# Mutations in a minibinder against ribosomal protein uL29

The target is uL29, a protein of the large ribosomal subunit of Borreliella burgdorferi. The site is a mostly helical surface on which an arginine-rich patch adjoins small, polar and hydrophobic side chains.

Target sequence: MKNFKNFTLEDMKAKRLELKKEYLDLRFKSVVGHVENPLKKREIRRDIARLNTMICEYELGIRKV

Starting minibinder, 86 residues: QPKVIEATATKKGNYYFIFIDFEDFAIQLVTDKNGNIIPFWDFEESEVKAVVEIEEKEGKARVLIIRQVSEDIYDIYELEIDVKEQ

Computed backbone of the complex, before any changes:
């Protein structure tokens, strides 16, 4: 489980984009008949969700660091 | 309806942060206390169009979600999720 608290808002957004691309690639590989490590897709999905949450907290003014 | 792996609801300030992990995809939302979706989420290619109902009773939120799957097809999700406060 990764901790993104030391990331700047720009770094969080960049990492989110990177992970979304990786997630899309994994989903494509699953469709073409081979399931890689199923925990990897779930782990990436949860990291994207954590980044979304932190970004939203900053933009709503809930998180002030 | 797809199988739910995990569902969380966290109340932060005047907002609900909702995450629902299905086996093959996830829904993530932020709503105000009345259930209006905060539109700056850029989570996913499939589109949640509305949270029709968000009602909190006895530490649980009842959530009714409408997701557009295609131009004329909508899926409806009804869940009861334990609410954590922060």
């Amino acid at each position: 489980m990764k901790n993104f608290k030391n990331f700047t808002l720009e770094d969080m957004k960049a990492k989110r984009l990177e992970l979304k691309k990786e997630y899309l690639d994994l989903r494509f590989k699953s469709v073409v008949g081979h399931v890689e490590n199923p925990l990897k897709k779930r782990e990436i999905r949860r990291d994207i969700a954590r980044l979304n949450t932190m970004i939203c907290e900053y933009e709503l003014g809930i998180r002030k660091v | 309806q797809p199988k739910v792996i995990e569902a969380t609801a966290t109340k932060k300030g005047n907002y609900y942060f909702i995450f629902i992990d299905f086996e093959d995809f996830a829904i993530q939302l932020v709503t105000d206390k009345n259930g209006n979706i905060i539109p700056f989420w850029d989570f996913e290619e499939s589109e949640v169009k509305a949270v029709v109902e968000i009602e909190e009773k006895e530490g649980k939120a009842r959530v009714l979600i409408i997701r557009q799957v295609s131009e004329d097809i909508y899926d409806i999700y009804e869940l009861e999720i334990d609410v954590k406060e922060q």

The binder initially lays its strands across this surface. Its E6 and D21 pair with target R46 and R45, its Q28 hydrogen-bonds to target N52 and T53, and its Y15 and F17 cover the region around target C56, L60 and I62.

All structures and effects on binding here are computed predictions, not measurements. Each variant is made from, and compared with, the best design so far, called the parent. Mutations are always in the binder.

## D21->N + A26->G + I27->V + E44->D

The modelled interaction becomes much weaker, and the parent stays. In the parent, binder D21 forms a salt bridge with target R45, against which binder A26 also rests. The variant cannot be placed reliably on the target. Losing the charge pair is a plausible cause, but the four mutations cannot be separated.

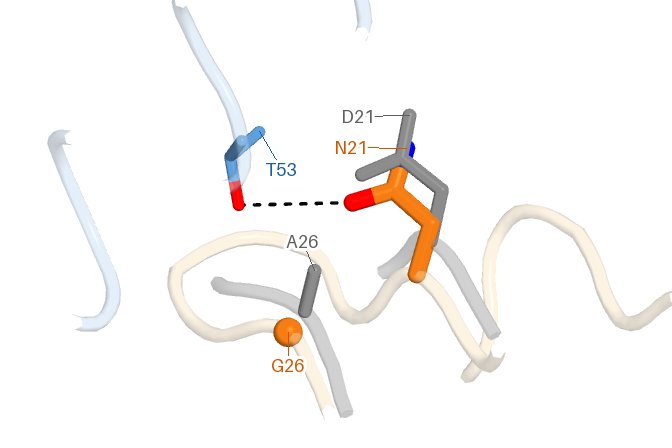
D21->N and A26->G near target T53, with the old binder overlaid on the new pose, old side chains in gray, new in orange and the target in blue. In every panel, a dashed line is a polar contact in that particular model; the text follows the consensus of the predictions, so the two can differ.

## K12->V

This mutation alone greatly weakens the modelled interaction and is discarded. Binder K12, on the first strand, lies against target E57 and forms a salt bridge with it; with valine, no dependable binding geometry emerges. The lysine's reach and positive charge probably help to position the binder.

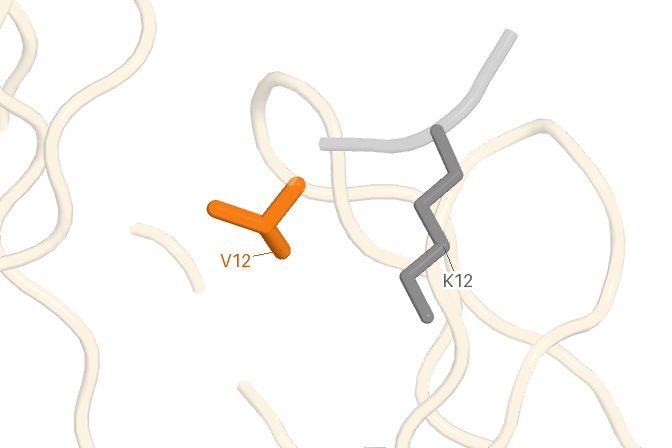
K12->V, with the old binder overlaid on the new pose and no target residue near enough to draw.

## G13->A

The modelled interaction gets stronger, and this variant becomes the parent. The loop glycine has no stable target contact, whereas alanine meets target I62. Its methyl group probably extends the hydrophobic contact and may also steady the loop.

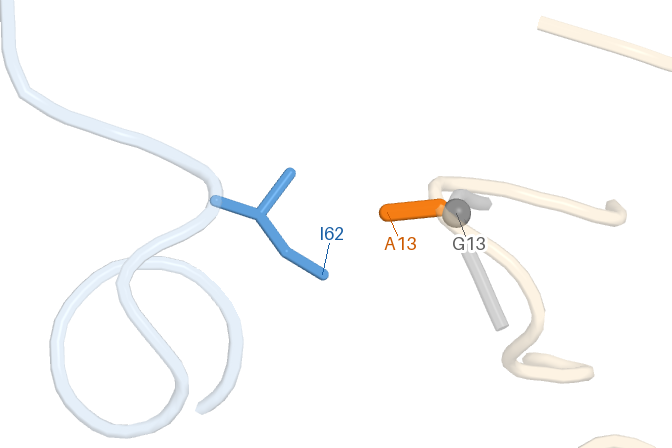
G13->A beside target I62.

## E6->Y + A26->E + W41->Y + F43->Q

Together these weaken the modelled interaction, so none is kept. Binder Y6 rests on target R46 without the former salt bridge, and loop residue Q43 gives up the phenylalanine's contact with target I48. Binder position 41 shifts from target N52 and C56 to R16 and E59. A new salt bridge from binder E26 to target R45 apparently fails to offset the losses.

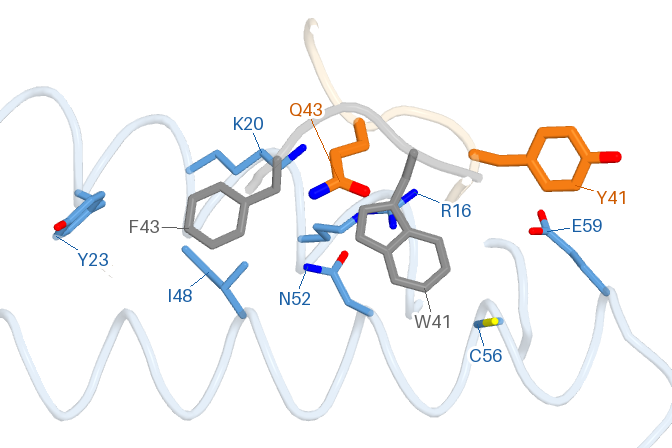
W41->Y and F43->Q among target R16, K20, I48, N52, C56 and E59.

## F19->Y + K57->D

The modelled interaction is essentially unchanged, and the parent is retained. Either ring at binder position 19, on the second strand, covers target A49, while binder loop position 57 makes no lasting contact. Gains elsewhere, including a salt bridge from binder E6 to target R42, bring no clear benefit.

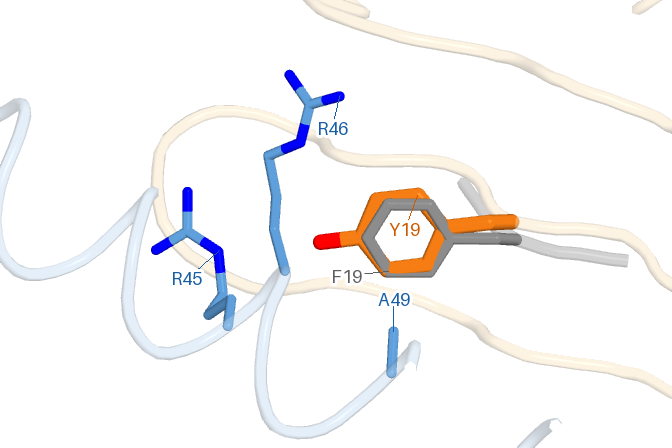
F19->Y with target R45, R46 and A49.

## I5->L + F19->Y + A26->G + E45->G

This combination strengthens the modelled interaction, and all four mutations carry forward. On the first strand, L5 settles against target R42, which isoleucine only grazes, and binder E6 gains a salt bridge to the same arginine. Binder Y19 still covers target A49, and the glycines make little or no contact. Better packing at target R42 may contribute, but no mutation is isolated, and similar contacts appear in the preceding variant without benefit.

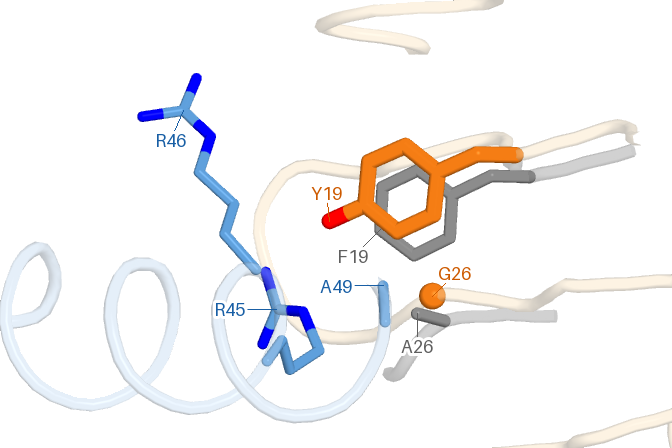
F19->Y and A26->G facing target R45, R46 and A49.

## F25->K + V30->F

A weaker modelled interaction leaves the parent in place. On the third strand, F30 reaches target N52 as well as C56, while binder W41 loses its own contact with that asparagine. Binder K25 remains peripheral, and binder D21 loses a salt bridge to target R42. The larger ring may crowd its neighbours, or the lysine may be unwelcome near target R45.

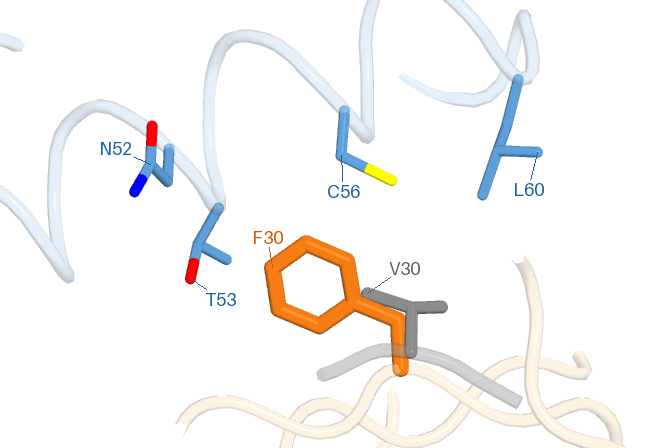
V30->F with target N52, T53, C56 and L60.

## Y15->V + D21->Q

The modelled interaction weakens sharply, and the pair is dropped. Both positions lie on the second strand. Valine scarcely reaches target L60 and I62, which the tyrosine covers. Glutamine hydrogen-bonds to target R45 but cannot reproduce the aspartate's salt bridges to R42 and R45. Lost hydrophobic cover, lost charge pairing or both could be responsible.

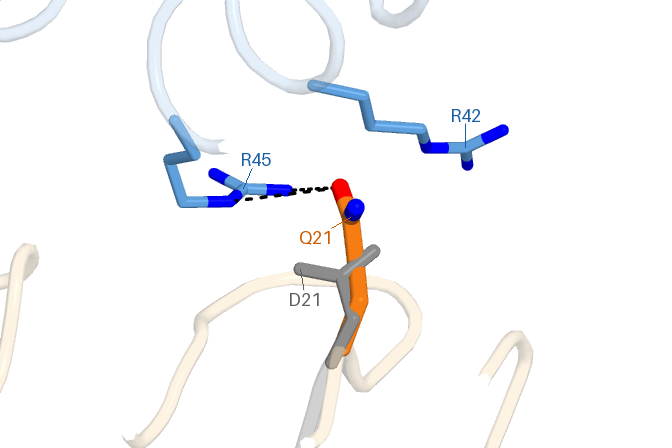
D21->Q beside target R42 and R45.

## Y19->Q + E23->W + F25->D + W41->N

This variant has a much weaker modelled interaction and is not kept. Binder Q19 and N41 largely lose the contacts that their aromatic predecessors make with target A49 and N52, and loop residues W23 and D25 offer almost nothing in return. Binder E6 also loses both salt bridges. Removing two rings from the binding face probably loosens the fit.

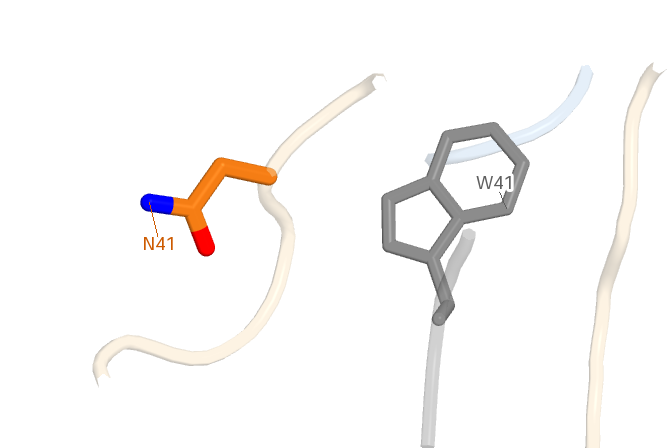
W41->N, with the old binder superposed on the new pose and no target residue within drawing range.

## V4->L + P39->R

The modelled interaction gets slightly stronger, making this the new parent. On the fourth strand, proline only brushes target C56, whereas R39 forms a salt bridge with target E59. Binder position 4 has no consistent contact before or after. The new charge pair is the likelier explanation, although the mutations are not tested apart.

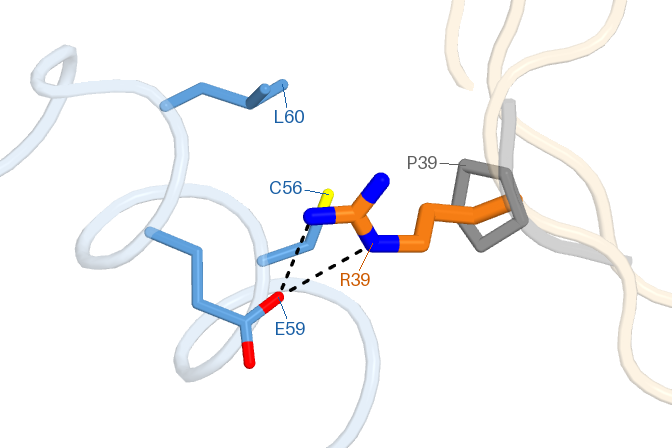
P39->R with target C56, E59 and L60.

## L5->Y + F17->S

These mutations weaken the modelled interaction and are set aside. Binder Y5 preserves the contact with target R42. On the second strand, however, F17 spans target T53, C56, E57 and I62, and serine retains only a marginal touch on T53. Binder A13 and Y15 also lose hydrophobic contacts, suggesting that the ring supports the surrounding cluster.

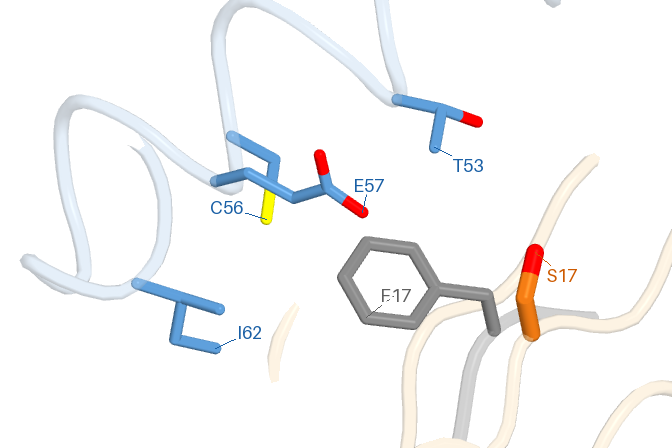
F17->S opposite target T53, C56, E57 and I62.

## K11->R + E44->D

A slight strengthening of the modelled interaction carries both mutations forward. Binder position 11 makes no persistent contact. In the loop, D44 does what glutamate does: it lies against and hydrogen-bonds to target Y23, and makes a backbone hydrogen bond and a salt bridge with target R27. The contacts do not explain the small gain.

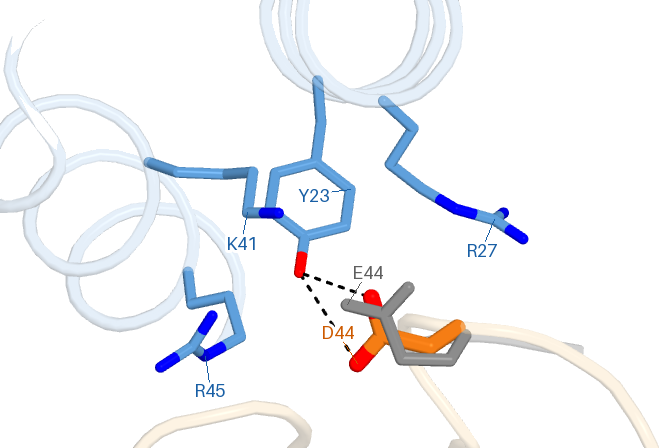
E44->D among target Y23, R27, K41 and R45.

## F25->Q

The modelled interaction holds about level, so the parent stays. The loop phenylalanine has no stable target contact, and glutamine merely skims target R45. Although a few contacts shift elsewhere, the result is consistent with a position at the edge of the interface.

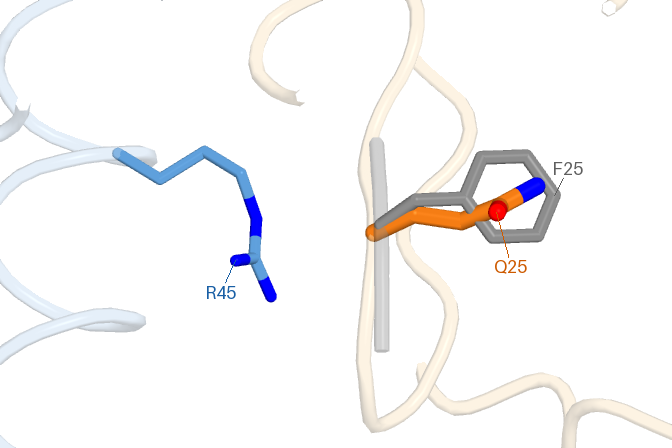
F25->Q near target R45.

## W41->N + D44->Y

Here the modelled interaction gets weaker, and neither mutation is retained. Binder N41 loses most of the tryptophan's contact with target N52. Binder Y44 reaches target K20 and keeps the backbone hydrogen bond to R27, but forfeits the salt bridge and the contacts with target Y23. Either the smaller side chain or the missing acid could account for the decline.

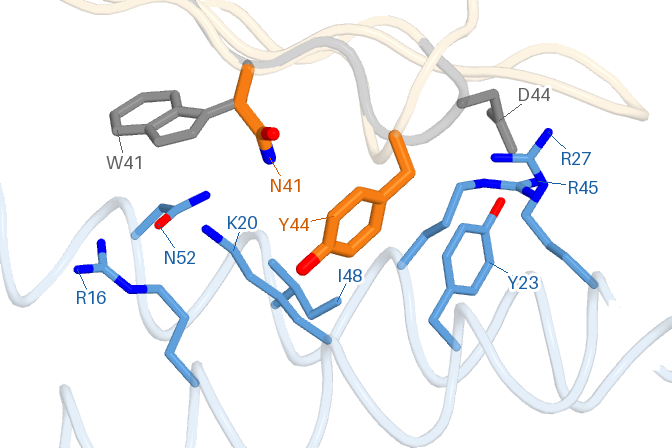
D44->Y and W41->N with target K20, Y23, R27, I48 and N52.

## L5->Y + D44->E

No appreciable change in the modelled interaction follows, and the parent stands. Binder Y5 still rests on target R42, and binder E44 keeps the aspartate's contacts while adding a salt bridge to target R45. Binder E6 loses its bridges to target R42 and R46, so gains and losses may cancel.

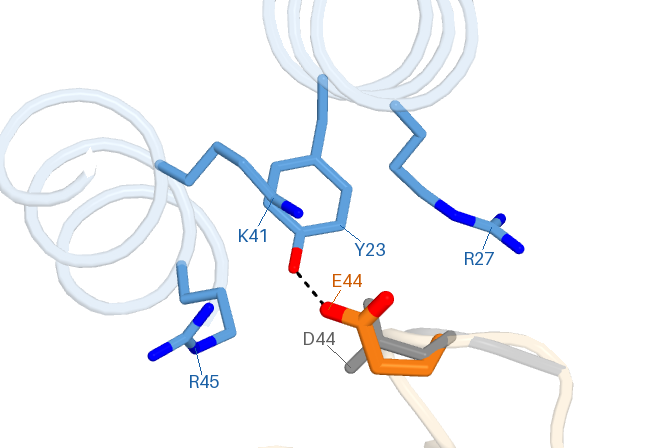
D44->E with target Y23, R27, K41 and R45.

## F22->D + F43->K

The modelled interaction is far weaker, and the variant is discarded. Binder F43 lies across target R45, I48 and A49, whereas lysine finds no stable partner. Binder position 22 loses an already faint contact with target R45. A positive charge probably suits this partly hydrophobic, arginine-flanked patch poorly, though aspartate could also disturb the binder's second strand.

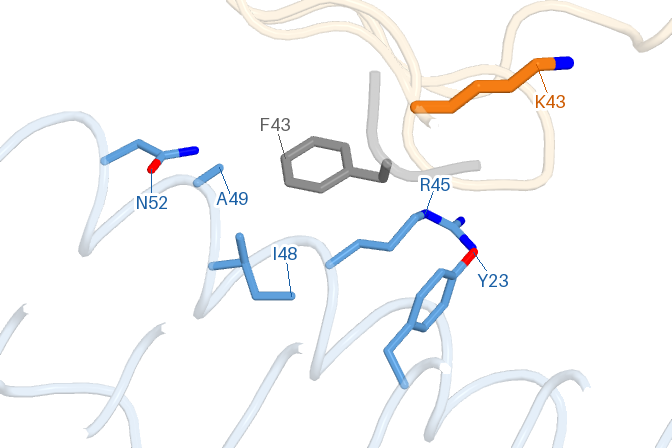
F43->K near target Y23, R45, I48, A49 and N52.

## E6->D + F43->V

This pair leaves the modelled interaction much as it is and is not adopted. The shorter D6 loses the salt bridges to target R42 and R46, while binder D21 switches from the former arginine to the latter. Binder V43 keeps contact with target I48 and adds Y23, suggesting that a smaller hydrophobic residue can serve here.

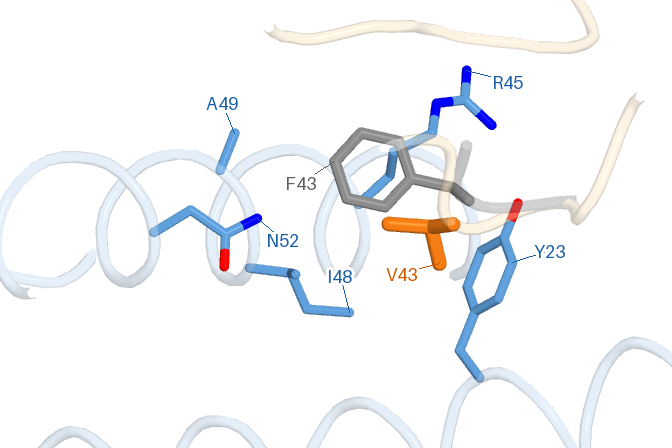
F43->V with target Y23, R45, I48, A49 and N52.

## K12->R + E23->D + R39->M + R67->A

The modelled interaction weakens, so the parent is kept. Binder R12 preserves the salt bridge to target E57 but sits near the like-charged target R63, and binder M39 loses the bridge to target E59. Binder positions 23 and 67 make no regular contact. The lost bridge and possible repulsion are plausible causes, although lysine also approaches target R63 in the F25->Q variant without evident cost.

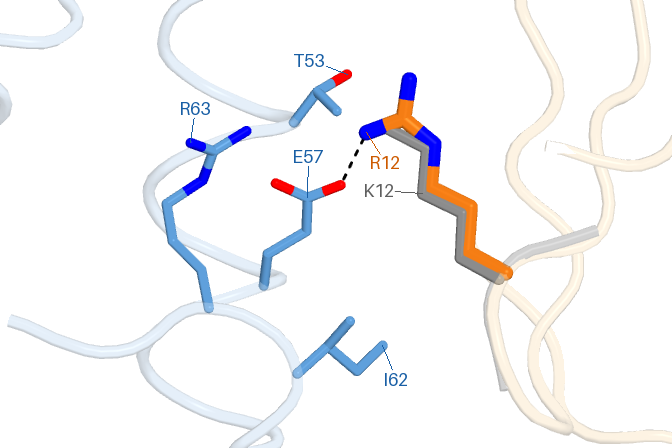
K12->R among target T53, E57, I62 and R63.

## The final design

The best design is the variant that adds K11->R + E44->D. In full, it carries V4->L + I5->L + K11->R + G13->A + F19->Y + A26->G + P39->R + E44->D + E45->G. Its modelled interaction is much stronger than that of the starting design, and its interface is predicted with moderate confidence.

Final sequence: QPKLLEATATRKANYYFIYIDFEDFGIQLVTDKNGNIIRFWDFDGSEVKAVVEIEEKEGKARVLIIRQVSEDIYDIYELEIDVKEQ

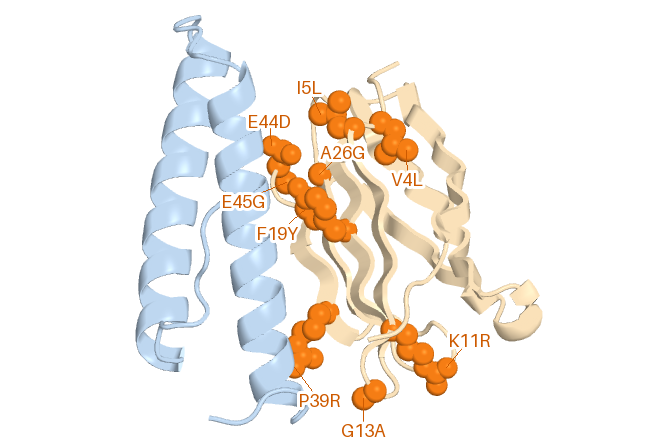
The final complex, with the target in pale blue, the binder in pale orange and side chains that differ from the start as orange spheres.

## What the target wants from a binder

The predictions favor a hydrophobic centre flanked by matched charges. Binder A13, Y15, F17, V30 and I38 cover the surface around target C56, L60 and I62, with alanine preferred over glycine at position 13. Binder Y19 and W41 lay rings on target A49 and N52, and position 43 suits a hydrophobic residue, phenylalanine or valine, against target I48. Binder Q28 supplies central hydrogen bonds, though it is never varied.

Around this centre, the predictions favor basic binder residues, K12 and R39, opposite target E57 and E59. They favor aspartate at binder position 21 for target R42 and R45, and either acid at position 44 for target Y23 and R27. The salt bridges of binder E6 appear more dispensable, and position 5 accepts leucine or tyrosine.

The clearest mutation to avoid is K12->V. The predictions also disfavor shrinking the rings at binder positions 15, 17, 19 and 41, neutralising 21 or 44, enlarging 30, and placing a polar or charged residue at 43. These latter lessons come from combined mutations, so each remains an inference.